# Fitting a helical minibinder to a putative restriction endonuclease domain

A methionine, with its long and flexible nonpolar side chain, sits at the start of a helix in the site we are studying. Beside that helix lie strands bearing leucine and valine, with charged residues nearby. The target is a putative restriction endonuclease domain-containing protein from Polyangiaceae, and the sequence may cover just one domain. All structures and binding effects here are predicted by computation, not measured in a laboratory.

Target sequence: MVANVVVVLKAYARAHAGFRVAAGDPGTKLKREPDVLRGPDVAMVRAERRPTGRGEAGWLEGAPELAVEIVGDAQPMSDLLKKATEYLSAGSKLVWLIDATAERVVVLTPPDHVRVLGAGEVLDGGEAFPGLRCEMNALFE

Starting binder, 67 residues: MTRREFYREARNALEALREKRREGKVSERIFETLLRLLLEHLRRQAKGGFGDDPEAREIAREIERLL

Structure prediction before any mutation:
């Protein structure tokens, strides 16, 4: 699952100058609250945004423009939901909540837009990431 | 995960969602969506082995009142 998302986002970043992708890095964290928050499973940001701190917390200043969270045994839904609110309050432009078992993606676009996508539909980056598109079926292969 | 830990995490998630809503950090529509996902999570776990737990039902009813 994570690998499929990274392939899609890196293809987009390669085709669209000014974006960077981060995934699965143990050192990626958000520091926006009393508790230490681990970063998203996958993130995409505008390249002009630079990580602060000496690499130990990758994306220290605010949430990424796109945050992707994937439901799994290692990350229960309750943790994912809390992280989603933190990304949104910290300024993420787009949040993808992926549940591979349900074959569903919930797309949260501030201030108040929500899409719920299932099999056979197309996931896109909206206005934040123009031209970003992925068929849901390919995402779950 | 123990049953006690599961319900503690679910209550913590519910309270975190409510707090962000009260602070105006998430919209009503996004809040309701996240509540529905949490409710689904509780119901899925009940089917998966936590069964007819009164605490699970109480958390679910609390969420339903917010929707």
């Amino acid at each position: 699952m994570v690998a499929n998302v990274v392939v899609v986002l890196k293809a987009y970043a390669r085709a669209h100058a000014g974006f960077r992708v981060a995934a699965g890095d143990p050192g990626t964290k958000l520091k926006r609250e009393p508790d230490v928050l681990r970063g998203p499973d996958v993130a995409m940001v505008r390249a002009e945004r630079r990580p602060t701190g000496r690499g130990e917390a990758g994306w220290l200043e605010g949430a990424p423009e796109l945050a992707v969270e994937i439901v799994g045994d290692a990350q229960p839904m309750s943790d994912l939901l809390k992280k989603a609110t933190e990304y949104l309050s910290a300024g993420s432009k787009l949040v993808w909540l992926i549940d591979a078992t349900a074959e569903r993606v919930v797309v949260l676009t501030p201030p108040d837009h929500v899409r719920v996508l299932g099999a056979g539909e197309v996931l896109d980056g909206g206005e934040a990431f123009p031209g970003l598109r992925c068929e849901m079926n390919a995402l779950f292969e | 995960m123990t049953r006690r830990e599961f319900y503690r995490e679910a209550r913590n998630a519910l309270e975190a969602l409510r707090e962000k809503r009260r602070e105006g950090k998430v919209s009503e529509r996004i809040f309701e969506t996240l509540l529905r996902l949490l409710l689904e999570h509780l119901r899925r776990q009940a089917k998966g082995g936590f069964g007819d737990d009164p605490e699970a039902r109480e958390i679910a009813r609390e969420i339903e009142r917010l929707l």

The binder's first helix runs along the target's helix, near S78, D79, K82 and T85. A loop passes the target's S89 and P111, and the second helix covers the target's M77, L81, V106 and V114. Substitutions always refer to the binder. Each mutant is made from, and compared with, the working design, meaning the best so far.

## 1. L37R+L38I+E40D

With L37R+L38I+E40D, the modelled interface deteriorates sharply. L37 lies against the target's L81 and V106, whereas arginine keeps only V106 and brings a charge to a nonpolar patch. I38 still meets target L81, but the shorter D40 loses the salt bridge to target R104. The binder also shifts, breaking the hydrogen bond from its S27 to the backbone of target P111. The starting sequence remains the working design.

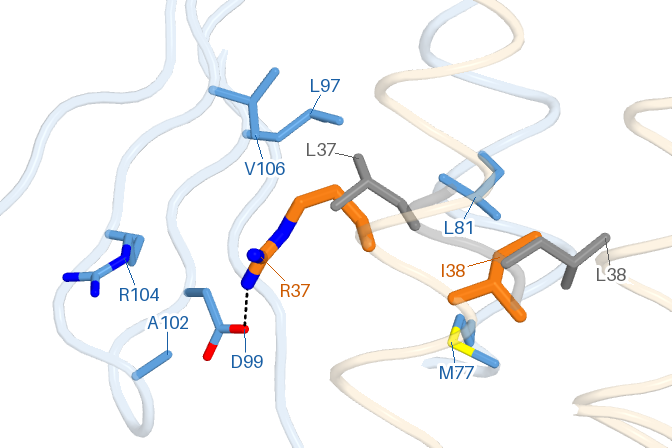
L37R and L38I near target M77, L81, R104 and V106, with old side chains gray, new ones orange and target residues blue. Dashes in these pictures mark polar contacts in a single prediction; the text follows the consensus of the predictions, so the two can differ.

## 2. K20E+L37V

K20E+L37V also brings a large deterioration in the modelled interface. E20 keeps the lysine's contact with target T85 and gains a salt bridge to target K82, while the smaller V37 only grazes the target's M77, L81, R104 and V106. The binder's A16 loses target K82. Looser packing may outweigh the new charge pair, though the two substitutions cannot be separated here.

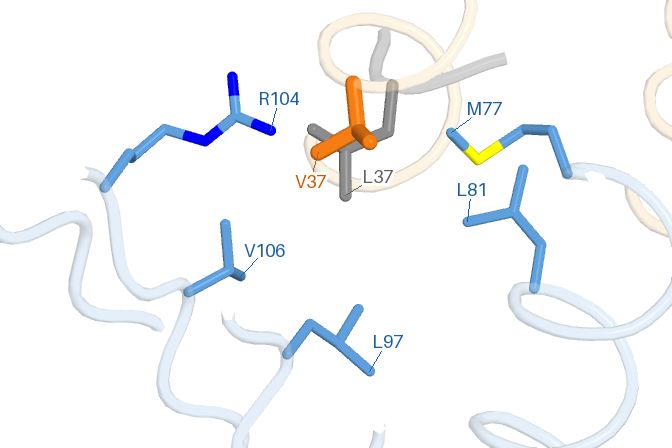
L37V with target M77, L81, L97, R104 and V106.

## 3. R4A+E9R

The modelled interface improves with R4A+E9R. In the first helix, E9 sits close to the target's D79, acid beside acid, and arginine turns that encounter into a salt bridge. Position 4 has no steady target contact before or after, so the charge reversal is the likelier cause, although it is not tested alone. The binder's L17, K20 and H41 also gain target T85, S89 and S78, respectively. This mutant becomes the working design.

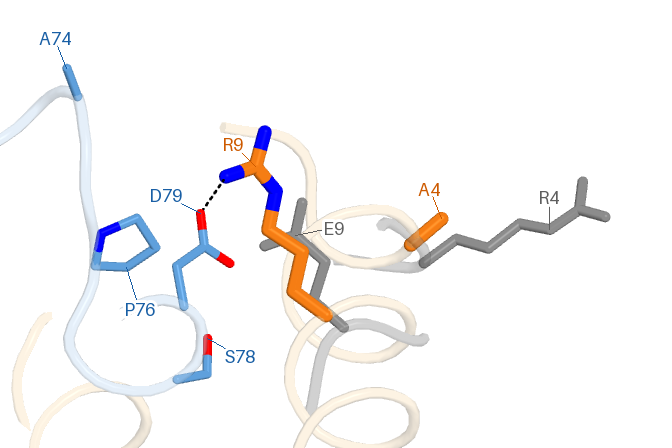
E9R and R4A, shown with target A74, P76, S78 and D79.

## 4. R9E+R29K+Q45E

Under R9E+R29K+Q45E, the modelled interface deteriorates. E9 gives up the salt bridge to target D79 and pairs with target K82 instead. K29 rests on target V114 as the arginine does, and position 45 stays without steady contact. The binder's L38 and H41 both lose target S78. This suggests that the two salt bridges are not interchangeable, and R9 is retained.

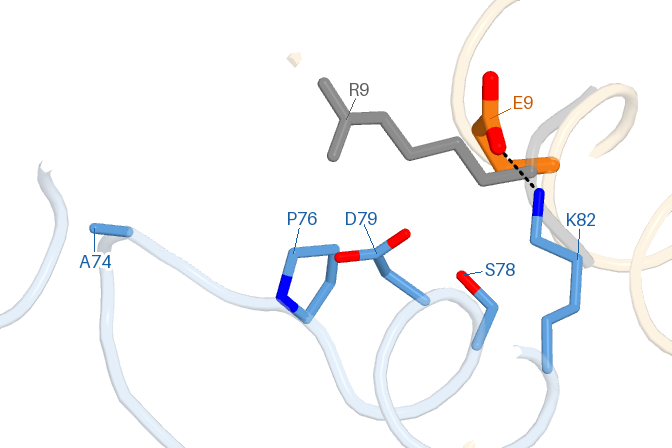
R9E with target P76, S78, D79 and K82.

## 5. M1K+L34E+L37Q

M1K+L34E+L37Q makes the modelled interface deteriorate severely, and the binder can no longer be placed with confidence. In the working design, M1 touches target P76, and both second-helix leucines lie against target L81. Polar replacements would have to shed water to occupy that nonpolar surface, a plausible reason for the loss.

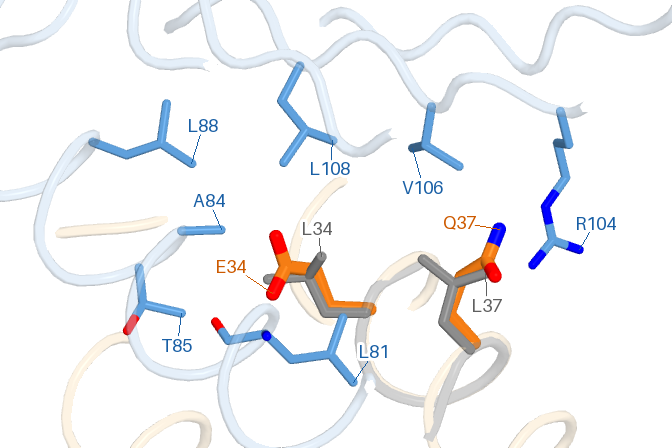
L37Q and L34E laid onto the earlier design's pose, near target L81, L88, V106 and L108.

## 6. K25A+L37F+R44A

For K25A+L37F+R44A, the deterioration of the modelled interface is large. F37 reaches the target's V71, M77, L97, D99 and V106 but leaves L81. A44 trades the salt bridge to target D99 for contact with T101 and A102, and A25 only brushes target S89. The binder moves, and its R9 parts from target D79. The ring may find room only by displacing the binder.

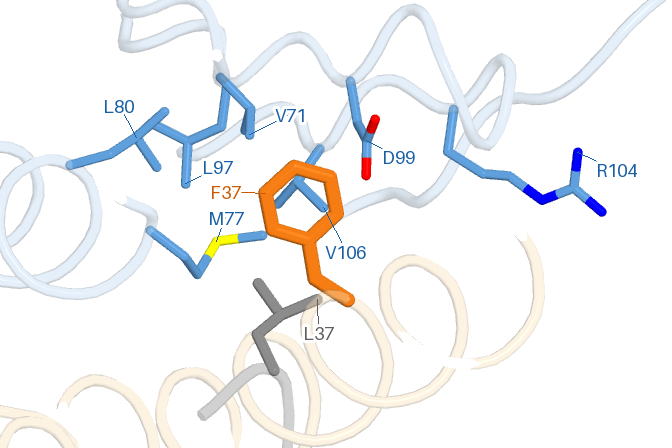
L37F among target V71, M77, L97, D99 and V106.

## 7. A16P+L38I

With A16P+L38I, the modelled interface deteriorates greatly, leaving no reliable binding position. In the working design, A16 touches target K82, and L38 meets target S78 and L81. Proline lacks a backbone amide hydrogen and probably disturbs the first helix. Isoleucine, which branches next to the backbone, may add a poor fit in the second.

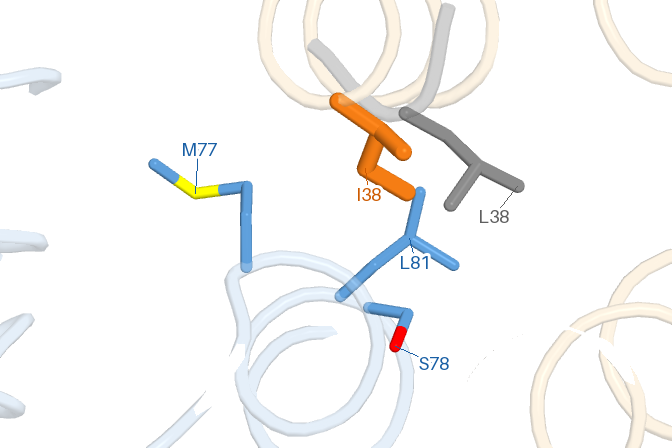
L38I with target M77, S78 and L81.

## 8. L34Y+R44K

The modelled interface deteriorates heavily with L34Y+R44K, and the placement is again uncertain. Tyrosine puts a large ring where leucine meets target L81. Lysine keeps the charge at position 44 but lacks the guanidinium group that pairs with target D99. Crowding, a poorer charge pair or both could be responsible.

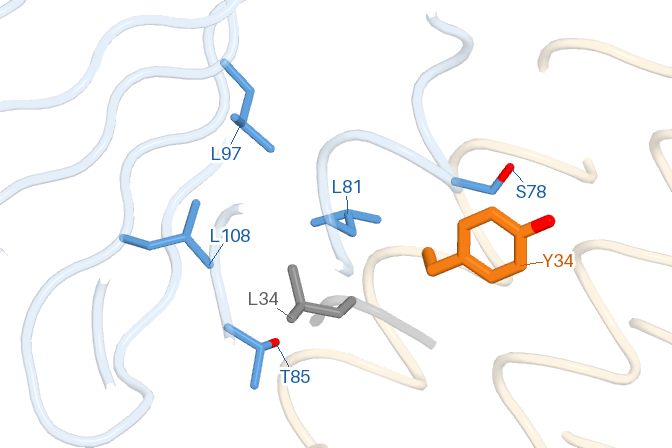
L34Y near target S78, L81, T85, L97 and L108.

## 9. I30N+L38W+R44I

I30N+L38W+R44I causes a steep deterioration of the modelled interface, with no dependable arrangement of the chains. All three sites are in the second helix. Asparagine replaces an isoleucine lying on target L88 and D112, tryptophan adds bulk beside target S78 and L81, and isoleucine cannot form a salt bridge with target D99. No single culprit can be identified.

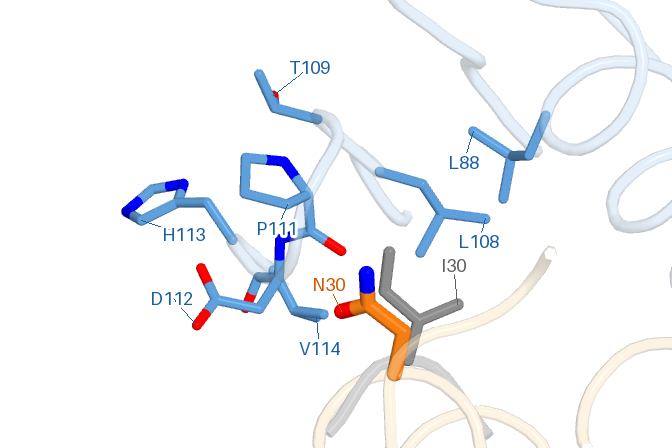
I30N laid onto the earlier design's pose, near target L88, P111, D112 and V114.

## 10. L34K+E40W

After L34K+E40W, the modelled interface deteriorates drastically, and the binder's position is unresolved. Lysine brings a charge to the leucine's site against target L81, while tryptophan removes the acidic partner of target R104. Both charge signs have now been tried at position 34, and the results are consistent with a preference for a nonpolar side chain.

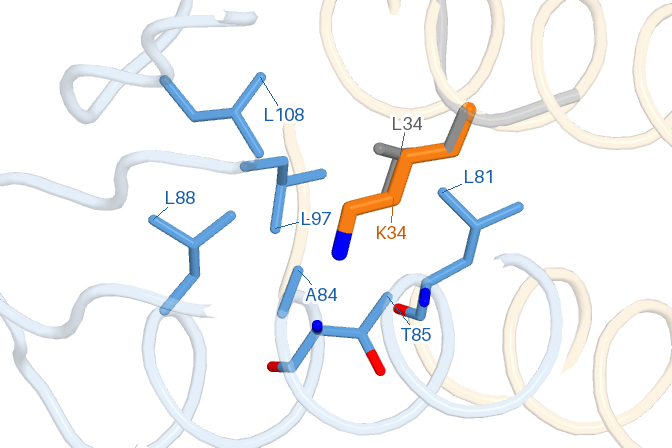
L34K laid onto the earlier design's pose, near target L81, T85, L88 and L108.

## 11. A10P+R29F+H41E

A10P+R29F+H41E leads to a major deterioration in the modelled interface. P10, like the alanine, hardly reaches target S78, but it may strain the first helix. F29 keeps target V114 and adds D112. E41 holds on to target M77 but loses the histidine's contact with S78, and it places a charge beside the methionine, which is likely to be costly.

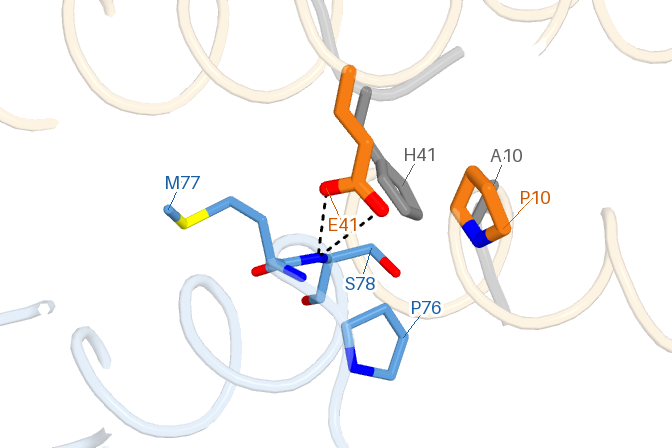
H41E and A10P with target P76, M77 and S78.

## 12. A16E+H41L

Here the substitutions are A16E+H41L, and the modelled interface deteriorates markedly. E16 still touches target K82 but comes close to target E86, where repulsion is likely. L41 preserves the histidine's contacts with target M77 and S78, while the binder's L34 loses target L81. The unchanged partners at position 41 do not tell us whether leucine shares the blame.

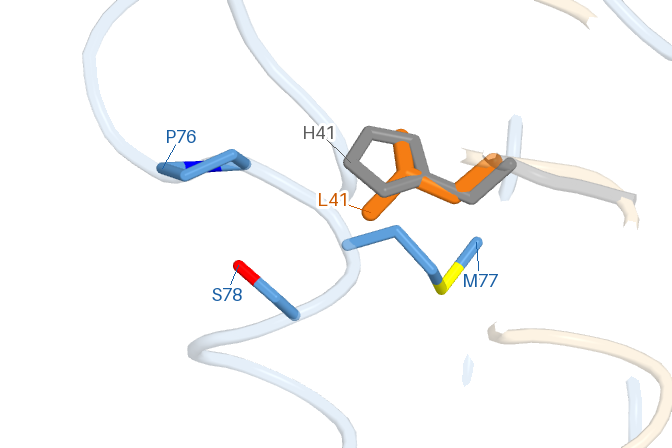
H41L with target P76, M77 and S78.

## 13. V26L+R29N

V26L+R29N leaves the modelled interface essentially unchanged. In the loop, V26 rests on target T85 and L88, which leucine only skims. N29 exchanges packing on target V114 for a hydrogen bond to the backbone of target D112. The effects may be small or may cancel, and neither substitution is adopted from this mutant.

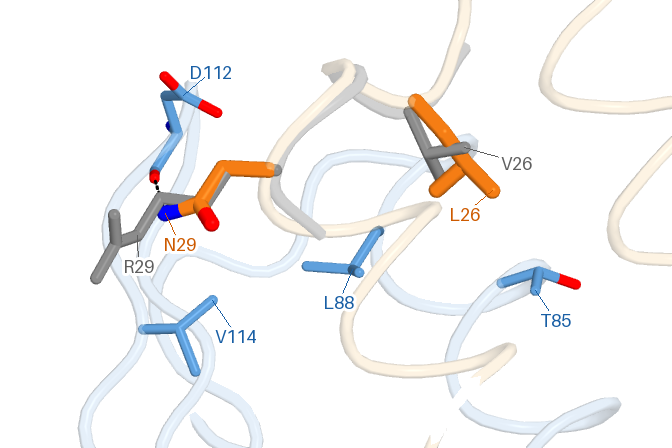
R29N and V26L with target T85, L88, D112 and V114.

## 14. R9M+L34F

The modelled interface deteriorates strongly with R9M+L34F. M9 touches target P76 but has no charge to pair with D79. F34 extends beyond target L81 to M77, S78, L97 and V106, and the binder shifts, its A13 and A16 losing target S78 and K82. As with tyrosine, a ring may be too bulky here. Touching more residues need not mean fitting better.

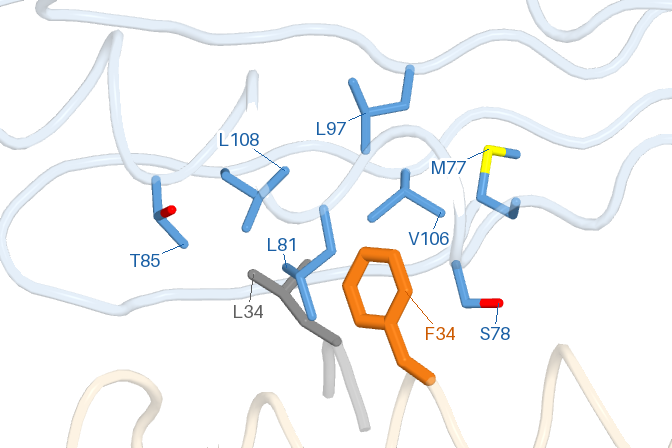
L34F among target M77, S78, L81, L97 and V106.

## 15. L17K+K20D

With L17K+K20D comes a sharp deterioration of the modelled interface, and no trustworthy placement. In the working design, L17 covers target L81 and T85, and K20 lies along target T85 and S89. Lysine would bring a charge to the first patch, while the short aspartate offers little packing and could be repelled by target E86.

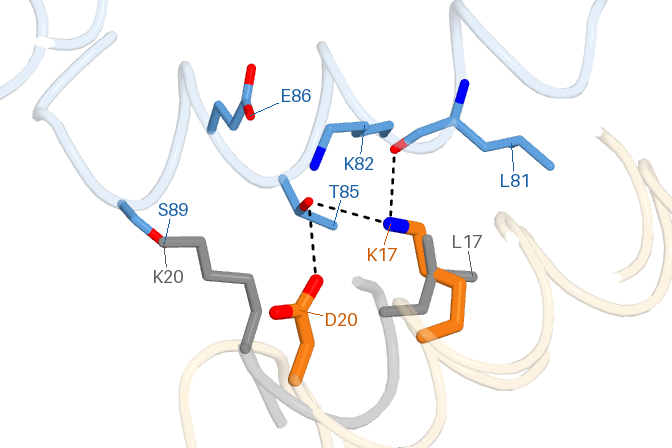
L17K and K20D near target L81, K82, T85, E86 and S89.

## 16. L17I+V26L+L37V

L17I+V26L+L37V improves the modelled interface. I17 keeps target T85 but leaves L81, and L26 rests on target L88, which the binder's I30 releases. V37 retains target L81 and V106 and adds M77. The binder's R9 gains contact with target P76 and a hydrogen bond to the backbone of target A74.

L37V fits loosely in mutant 2, and V26L belongs to the neutral mutant 13, so their value probably depends on the surrounding residues. All three substitutions enter the working design, with none individually credited.

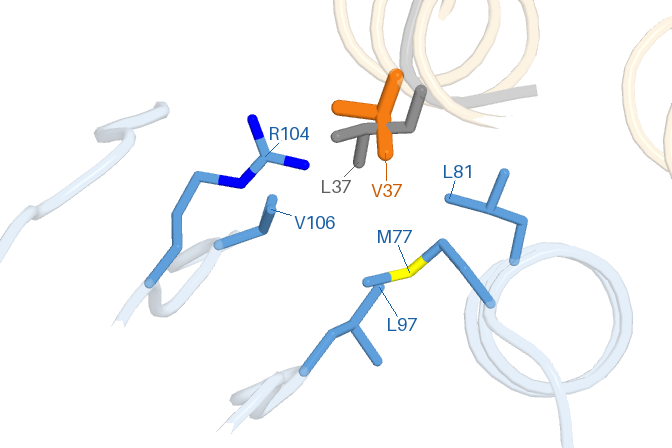
L37V with target M77, L81, L97, R104 and V106.

## 17. N12K+L38I

On adding N12K+L38I, the modelled interface deteriorates substantially. Position 12 only grazes target K82 as either residue. I38 keeps target L81 but loses S78, as does the binder's H41, and the binder's L26 and R29 lose target L88 and V114. Every mutant containing L38I fares badly, suggesting that leucine's shape matters, although this substitution never appears alone. Neither change is kept.

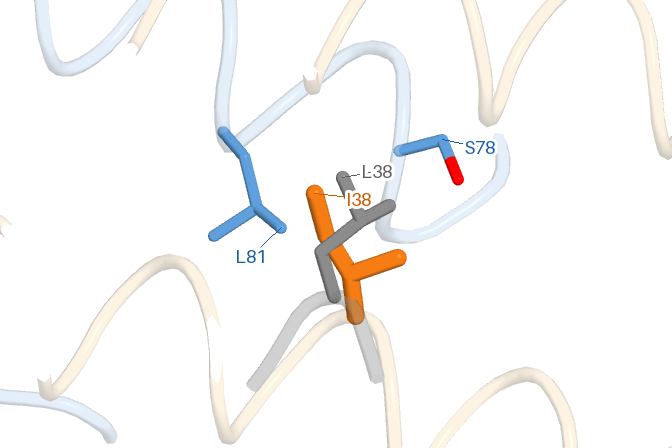
L38I with target S78 and L81.

## What this target wants from a binder

The best design is mutant 16, carrying R4A+E9R+L17I+V26L+L37V. Its interface is predicted with confidence and is greatly improved over the start.

Final binder: MTRAEFYRRARNALEAIREKRREGKLSERIFETLLRVLLEHLRRQAKGGFGDDPEAREIAREIERLL

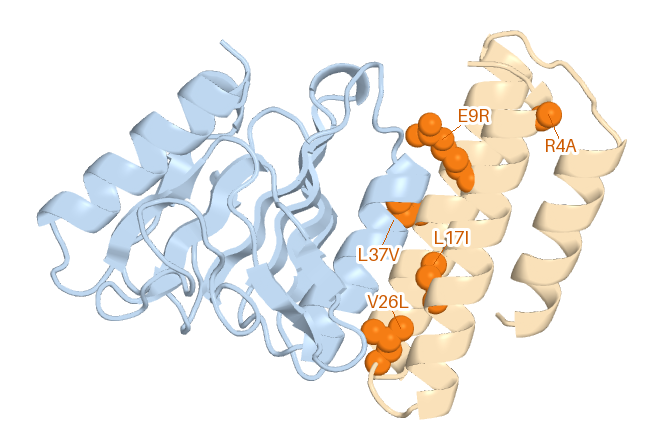
The final complex, with the target pale blue, the binder pale orange and side chains that differ from the start as orange spheres.

The predictions favor medium-sized aliphatic side chains over the target's M77, L81, V106 and L108: leucine at binder positions 34 and 38, and valine or leucine at 37, depending on context. Binder I17, L26 and I30 extend the packing to target T85, L88 and V114, while H41 covers target M77 and S78.

Around that core, they favor matched charges, with binder R9 facing target D79, E40 facing R104, and R44 facing D99. The best design also keeps a small alanine at 16, lysine at 20, and the S27 hydrogen bond to the backbone of target P111.

The predictions argue against charged or aromatic residues at 34 and 37, isoleucine or tryptophan at 38, proline within the first helix, and acids near target D79 or E86. Because every mutant combines substitutions, these preferences remain inferences from the overall pattern.